# Fitting a minibinder to a helical patch on a Streptomyces TOPRIM protein

An isoleucine sat in the middle of the site, on a helical surface it shared with leucines, alanines and a methionine. That patch belonged to the target, a TOPRIM nucleotidyl transferase/hydrolase domain-containing protein from Streptomyces.

Target sequence: MLHRGFFAHAAVLGEGTTDGALLEGCAERNGVNLGAEGITFVDVTGRDNLLLSHAIRSAMGVPRHVIFDGDAGLEERKRGSVRHLDGENRRDKEAAFEQQARKISGSNADLLGYLGESRSPWPATGSASMYTVCEDNLDTSLGEAWPSWGERKQQLIDAGEGVSDKNAATYREVARTADGIRRACFRRCWRTSGGWFADTWAHPASGPVAGAQGALHWLRCAE

Starting minibinder, 63 residues: DPPLEDLDEEEFVDELLRRVRATFREVGLDADNPKLVAKLRAFLRDAYPEHLRAVERYRRRHQ

A model of the two together, with the target as the first chain:
Amino acid sequence: MLHRGFFAHAAVLGEGTTDGALLEGCAERNGVNLGAEGITFVDVTGRDNLLLSHAIRSAMGVPRHVIFDGDAGLEERKRGSVRHLDGENRRDKEAAFEQQARKISGSNADLLGYLGESRSPWPATGSASMYTVCEDNLDTSLGEAWPSWGERKQQLIDAGEGVSDKNAATYREVARTADGIRRACFRRCWRTSGGWFADTWAHPASGPVAGAQGALHWLRCAE
Amino acid sequence: DPPLEDLDEEEFVDELLRRVRATFREVGLDADNPKLVAKLRAFLRDAYPEHLRAVERYRRRHQ
């Protein structure tokens, strides 16, 4: 317990600045400043670094949460990008895509196993106290769960206040200002886990990052 | 487990590496991969300044 006093901040670990920007925008629309609450977003490079960074912070006693993409659709999208090629060149690229998919599926299973979950190579979208996973990727999950997100992003682009590419400032402003689902989230869905990132991202008005020890409390819909 | 606040950099790295590798073995991950161990040491060295700042903040609170 003495060591816990050295680490008053909680960490959210992800693979890109747009994840952090989305969290900040969602928090801001609910009157929450993540930095003031002691929550730091850490952008790590590469999937292996997510597991290692989480494990190191665990060993140091730092409250932590990891966000990652399962990339379930990546191989098919890459195979699609080379369907116009013929012969050995296409076969070589497709073999590389297959190798990459095996590496991703192993990485997913290893990360989930480390987190105490079933070793699923292609997890469904979900959240628990220490992690949030998107089955494929964040953009697909946002498009499916948050209908007004895409509309608001286009409004910003049309007004010259956003861009179509992945961009932290655009993602933050969309997350801050897009129309939310007006359904009230009235039930605690998972009291002991602190919250679910999937529900946060699907219902942007409903709350900030879960899993920070006692820093933020949000009600989520029952599943 | 030894208290982390009194460790120098090399002791901190070695002790936390030991803890992380023990967790990896417990959950069935390869704890002995030389590339993994090298990455862990590099990450732990990068974390040591943050650890020092945390120890300093804790000690100030107890004055």

The binder laid two helices across that isoleucine, I56, and its neighbors. Every structure here was modeled, and every ranking was a prediction drawn from those models, with nothing measured. Each variant was built on, and compared with, the best design so far, called the template.

## The helices and their connecting loop

The first variant combined V to P at position 20, F to T at position 43 and E to R at position 50. It ranked far lower. The binder's V20 had rested on the target's A55, and F43 on the target's N49, L52 and I56, but the variant could not be placed reliably. Proline may have disrupted the first helix, though no swap was tested separately.

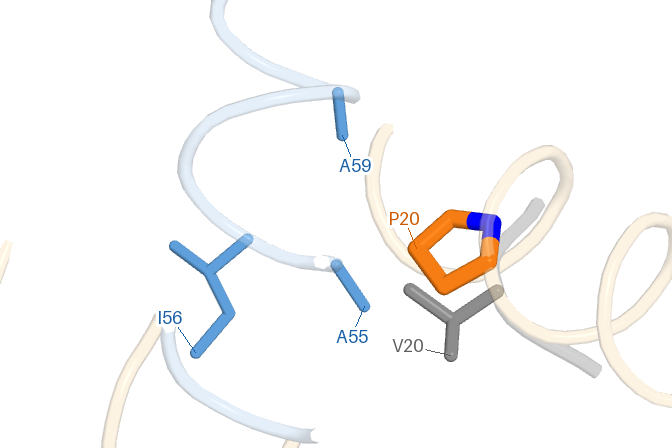
V to P at position 20, with the old side chain in gray, the new one in orange and the target's A55, I56 and A59 in blue. Each close-up shows one of several predicted models, with close polar atoms joined by dashes; a bond that most other predictions lack is treated as absent in the text.

Swapping L to V at position 29 lowered the ranking. From the connecting loop, leucine had reached the target's L51 and D110, whereas valine kept no lasting contact. It was probably too short.

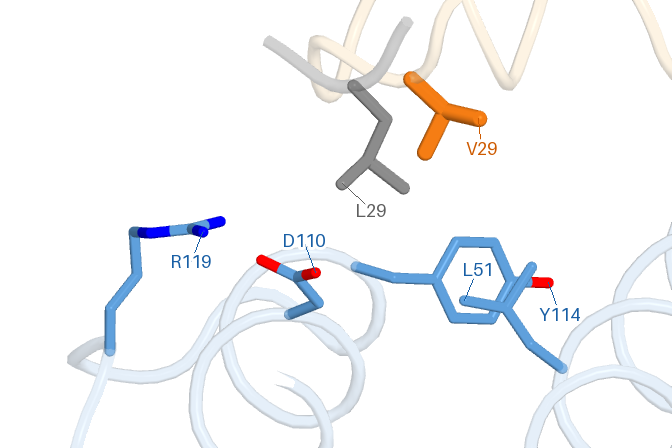
L to V at position 29, with the target's L51, D110, Y114 and R119.

Next door, G to Q at position 28 left the ranking about level. Neither residue engaged the target steadily, and the glycine stayed.

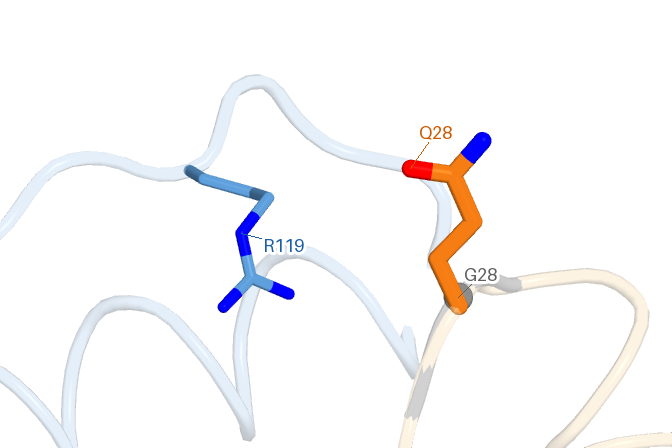
G to Q at position 28, with the target's R119.

## Along the second helix

With H to F at position 51, the design ranked about the same. Histidine had grazed the target's F7 and M60, and phenylalanine settled against M60, without enough benefit to replace the template.

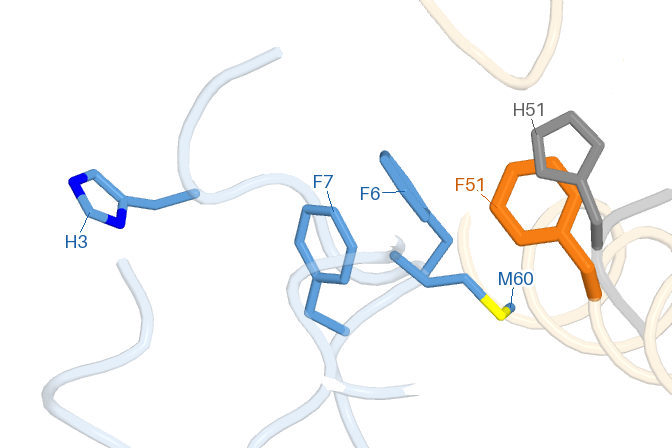
H to F at position 51, with the target's H3, F6, F7 and M60.

H to L at position 51 ranked lower. Leucine met the target's F6 and M60, but the binder shifted. Its F43 left the target's N49 and picked up H3, while its A54 lost the target's F7. A flat ring may have suited this spot better than a branched chain.

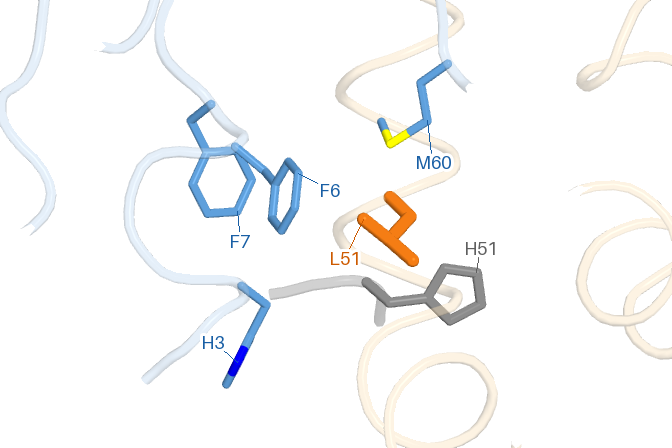
H to L at position 51, with the target's H3, F6, F7 and M60.

A lower ranking followed L to Q at position 40. Leucine had lain against the target's L52 and I56, and the variant found no dependable pose. A polar amide was probably a poor partner for those greasy side chains.

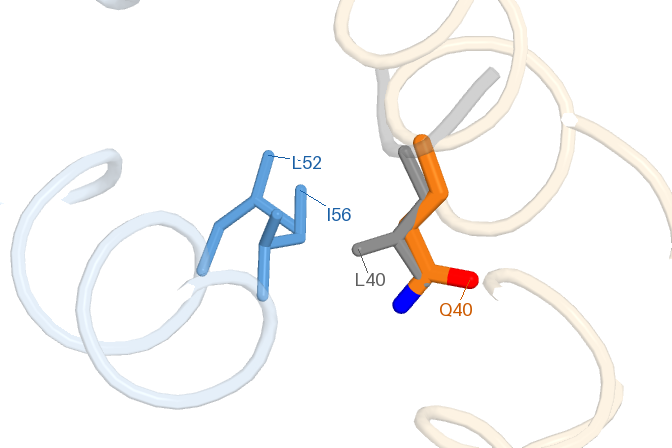
L to Q at position 40, with the target's L52 and I56.

The next variant joined L to D at position 16, F to M at position 43 and H to R at position 51, and ranked far lower. Its placement on the target was uncertain. The binder's L16 had covered the target's A59 and M60, so a charge there was one plausible cause.

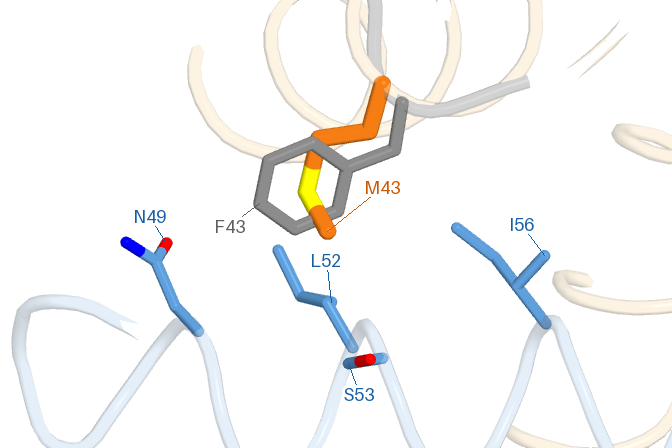
F to M at position 43, with the variant laid onto the earlier design's pose beside the target's N49, L52, S53 and I56.

On its own, F to M at position 43 ranked far higher and became the template. Methionine kept the target's L52 and I56, and in this model touched S53 in place of N49. Its flexible chain may have followed the surface better than a rigid ring. This also pointed to the swaps at 16 or 51, or both, as the trouble in the previous variant.

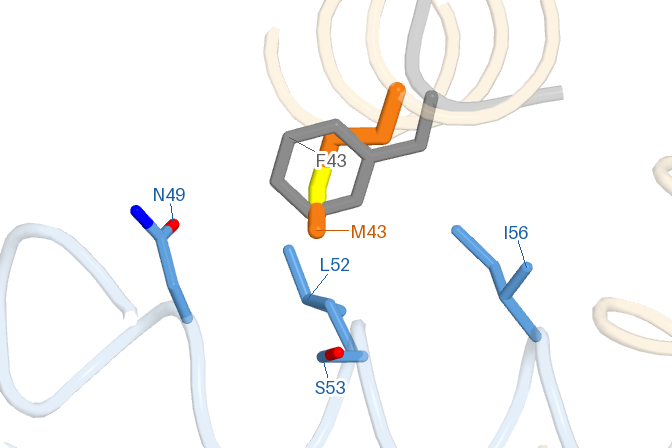
F to M at position 43, with the target's N49, L52, S53 and I56.

Together, L to D at position 29, L to Y at position 40 and V to L at position 55 ranked lower. Aspartate gave up the target's L51 and D110, perhaps repelled by the latter, and tyrosine held the target's L52 but lost I56. Position 55 had no steady contact either way. New contacts with the target's H9 apparently did not compensate.

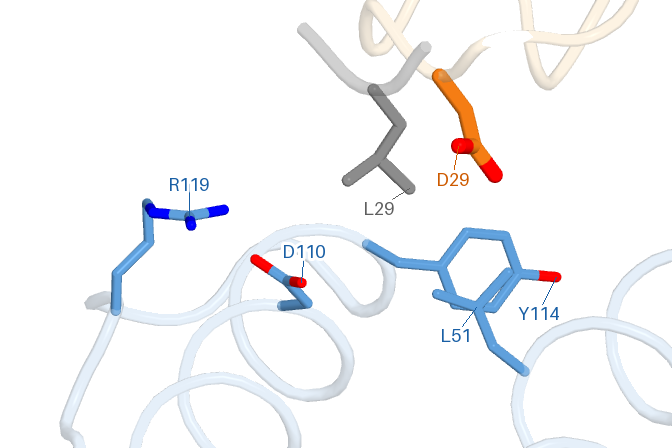
L to D at position 29, with the target's L51, D110, Y114 and R119.

## The first helix and the N-terminal loop

L to V at position 16 ranked higher and was carried forward. Valine kept the target's M60 but released A59, while the binder's R19 leaned on A59 and hydrogen-bonded to its backbone. The smaller residue may have made room for that arginine. Elsewhere, the binder's Y58 reached the target's L2, and a salt bridge from the binder's E50 to the target's R57 disappeared.

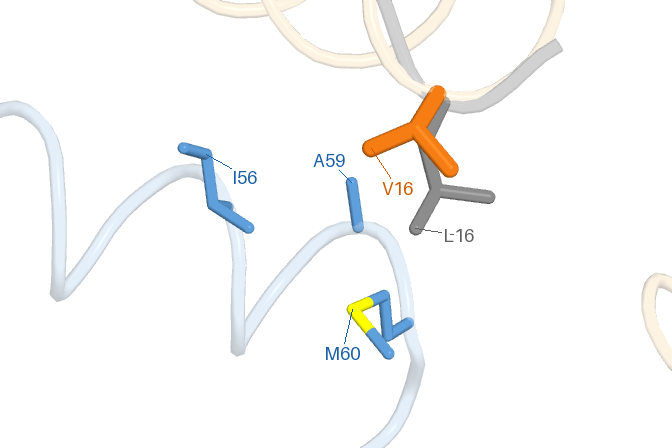
L to V at position 16, with the target's I56, A59 and M60.

Changing E to I at position 5 sent the ranking lower. Glutamate had rested against the target's L2, but isoleucine found no stable partner, and the binder's Y58 lost L2 too. Extra hydrophobicity seemed of little use without a surface to cover.

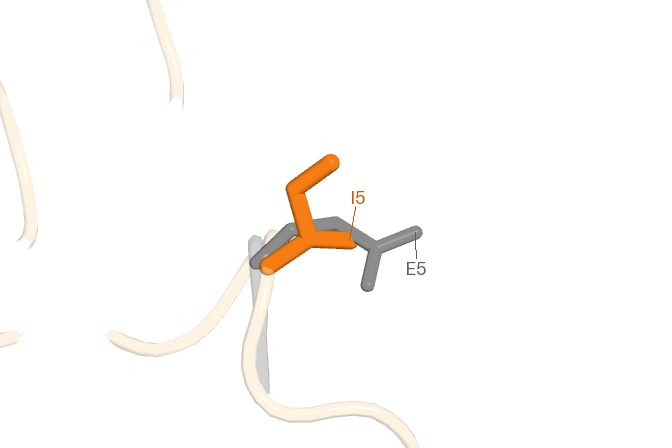
E to I at position 5, with the old binder laid onto the new pose and no target residue near enough to draw.

## The middle of the interface

A variant with L to I at position 44, A to L at position 47 and R to T at position 57 ranked higher, becoming the template. Position 44 stayed on the target's I56, and position 57 remained off the interface. The new L47 reached the target's R57, which alanine had not. That reach was a plausible source of the gain, but the swaps were never separated.

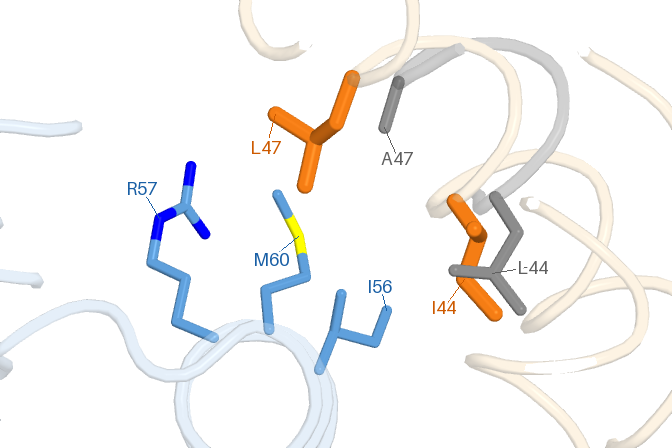
A to L at position 47 and L to I at position 44, with the target's I56, R57 and M60.

Combining K to H at position 39, M to L at position 43 and I to R at position 44 put the design far lower. Histidine lacked lysine's hydrogen bond to the target's N49, leucine only brushed the target's I56, and arginine made no steady contact. The binder shifted, and its L40 came off the target's L52. Any of these swaps could have contributed.

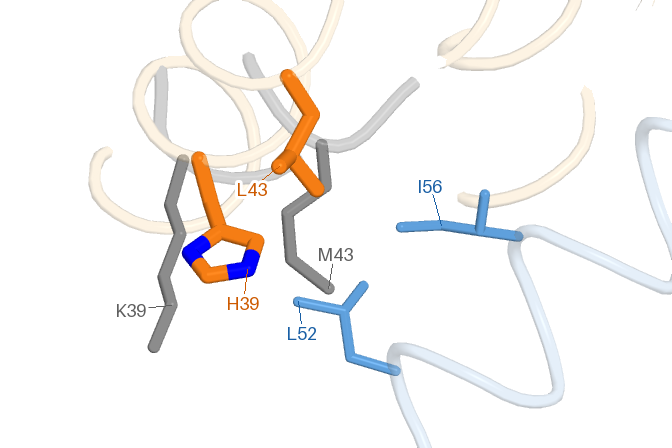
M to L at position 43 and K to H at position 39, with the old binder laid onto the new pose beside the target's L52 and I56.

## The edges of the patch

L to I at position 4 made no real difference to the ranking. Both side chains lay against the target's M60, and the template kept leucine.

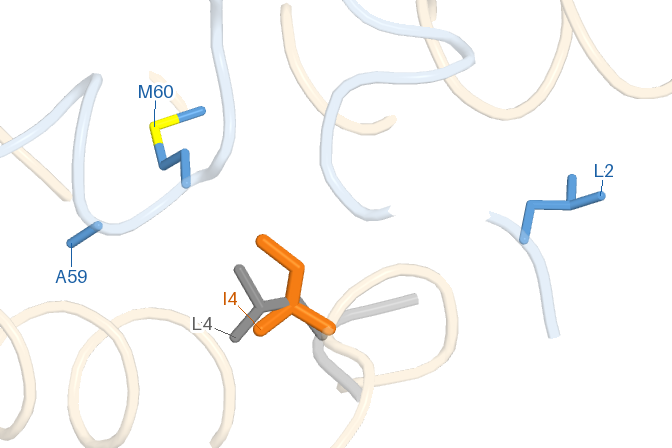
L to I at position 4, with the target's L2, A59 and M60.

L to F at position 4 also ranked about level and was not kept. The ring only skimmed the target's M60, suggesting that close packing from this loop position mattered little.

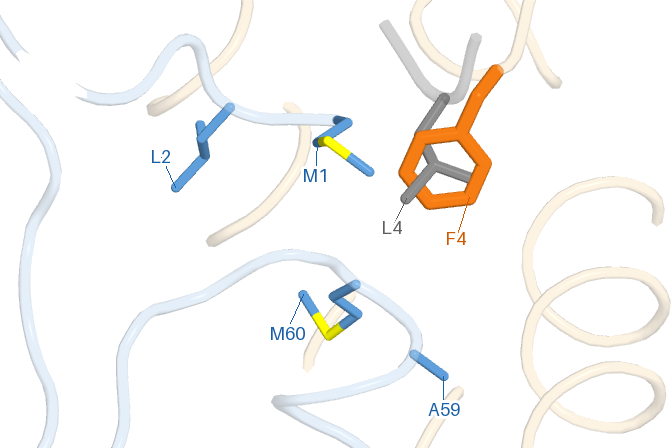
L to F at position 4, with the target's M1, L2, A59 and M60.

With L to V at position 36, H to Y at position 51 and Y to I at position 58, the ranking held steady and the template stood. Valine loosened contact with the target's L52, tyrosine sat more firmly on the target's M60, and isoleucine kept the target's F6 but lost M1. Gains and losses may have canceled.

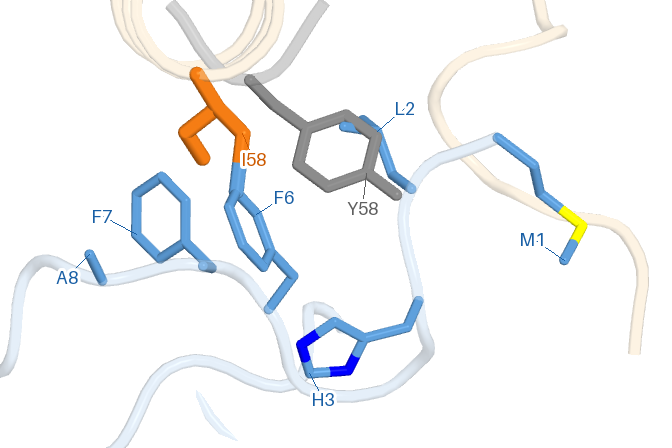
Y to I at position 58, with target residues including M1, L2, H3 and F6.

L to Y at position 29, L to H at position 36 and A to V at position 54 ranked lower as a group. Position 29 traded the target's L51 for L52, which position 36 no longer held. Valine reached the target's H9, but the binder's V20 and L40 both lost the target's I56. The edge swaps may thus have disturbed the center.

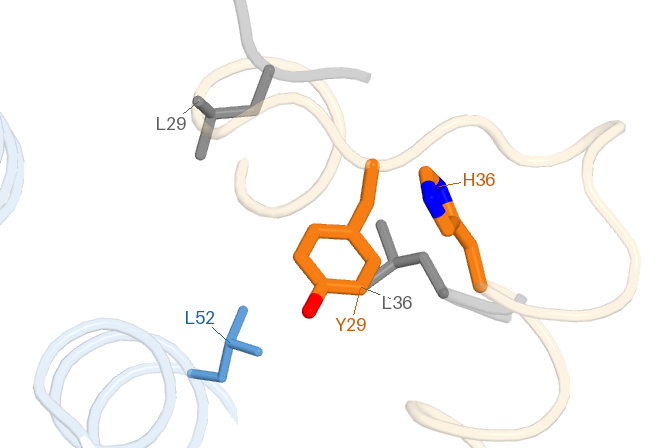
L to Y at position 29 and L to H at position 36, with the old binder laid onto the new pose beside the target's L52.

## The whole interface

The best design carried L to V at position 16, F to M at position 43, L to I at position 44, A to L at position 47 and R to T at position 57. It ranked far higher than the start, and its interface was predicted with confidence.

Final sequence: DPPLEDLDEEEFVDEVLRRVRATFREVGLDADNPKLVAKLRAMIRDLYPEHLRAVETYRRRHQ

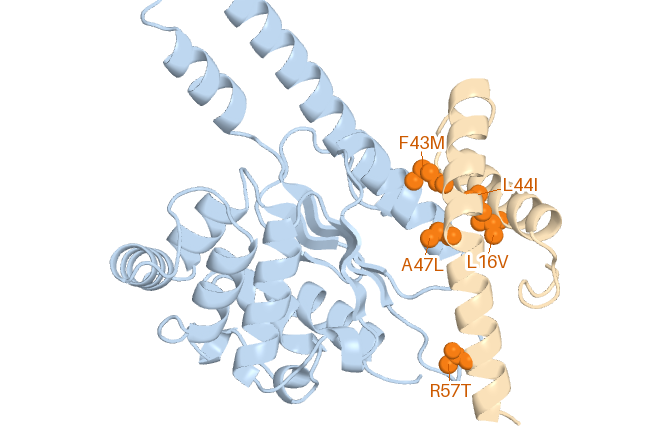
The final complex, with the target in pale blue, the binder in pale orange and side chains that differ from the start as orange spheres.

The predictions favored a well-fitted nonpolar face over the target's L52 and I56. On the binder, that meant methionine at 43 above all, with leucine at 40, supported by V20, F24 and I44. Valine was preferred to leucine at 16, beside the target's M60, and leucine was favored at 29, against the target's L51. Leucine at 47 may also have helped. Around this core, the binder's K39 and R19 supplied hydrogen bonds to the target's N49 and the backbone of its A59.

The models tolerated the swaps tried at binder positions 4 and 28, and aromatic rings at 51. They disfavored glutamine at 40, valine at 29, leucine at 51 and isoleucine at 5. On the less certain evidence of combined swaps, they also argued against proline in the first helix and charges at 16 or 44, where the binder faced the target's nonpolar patch.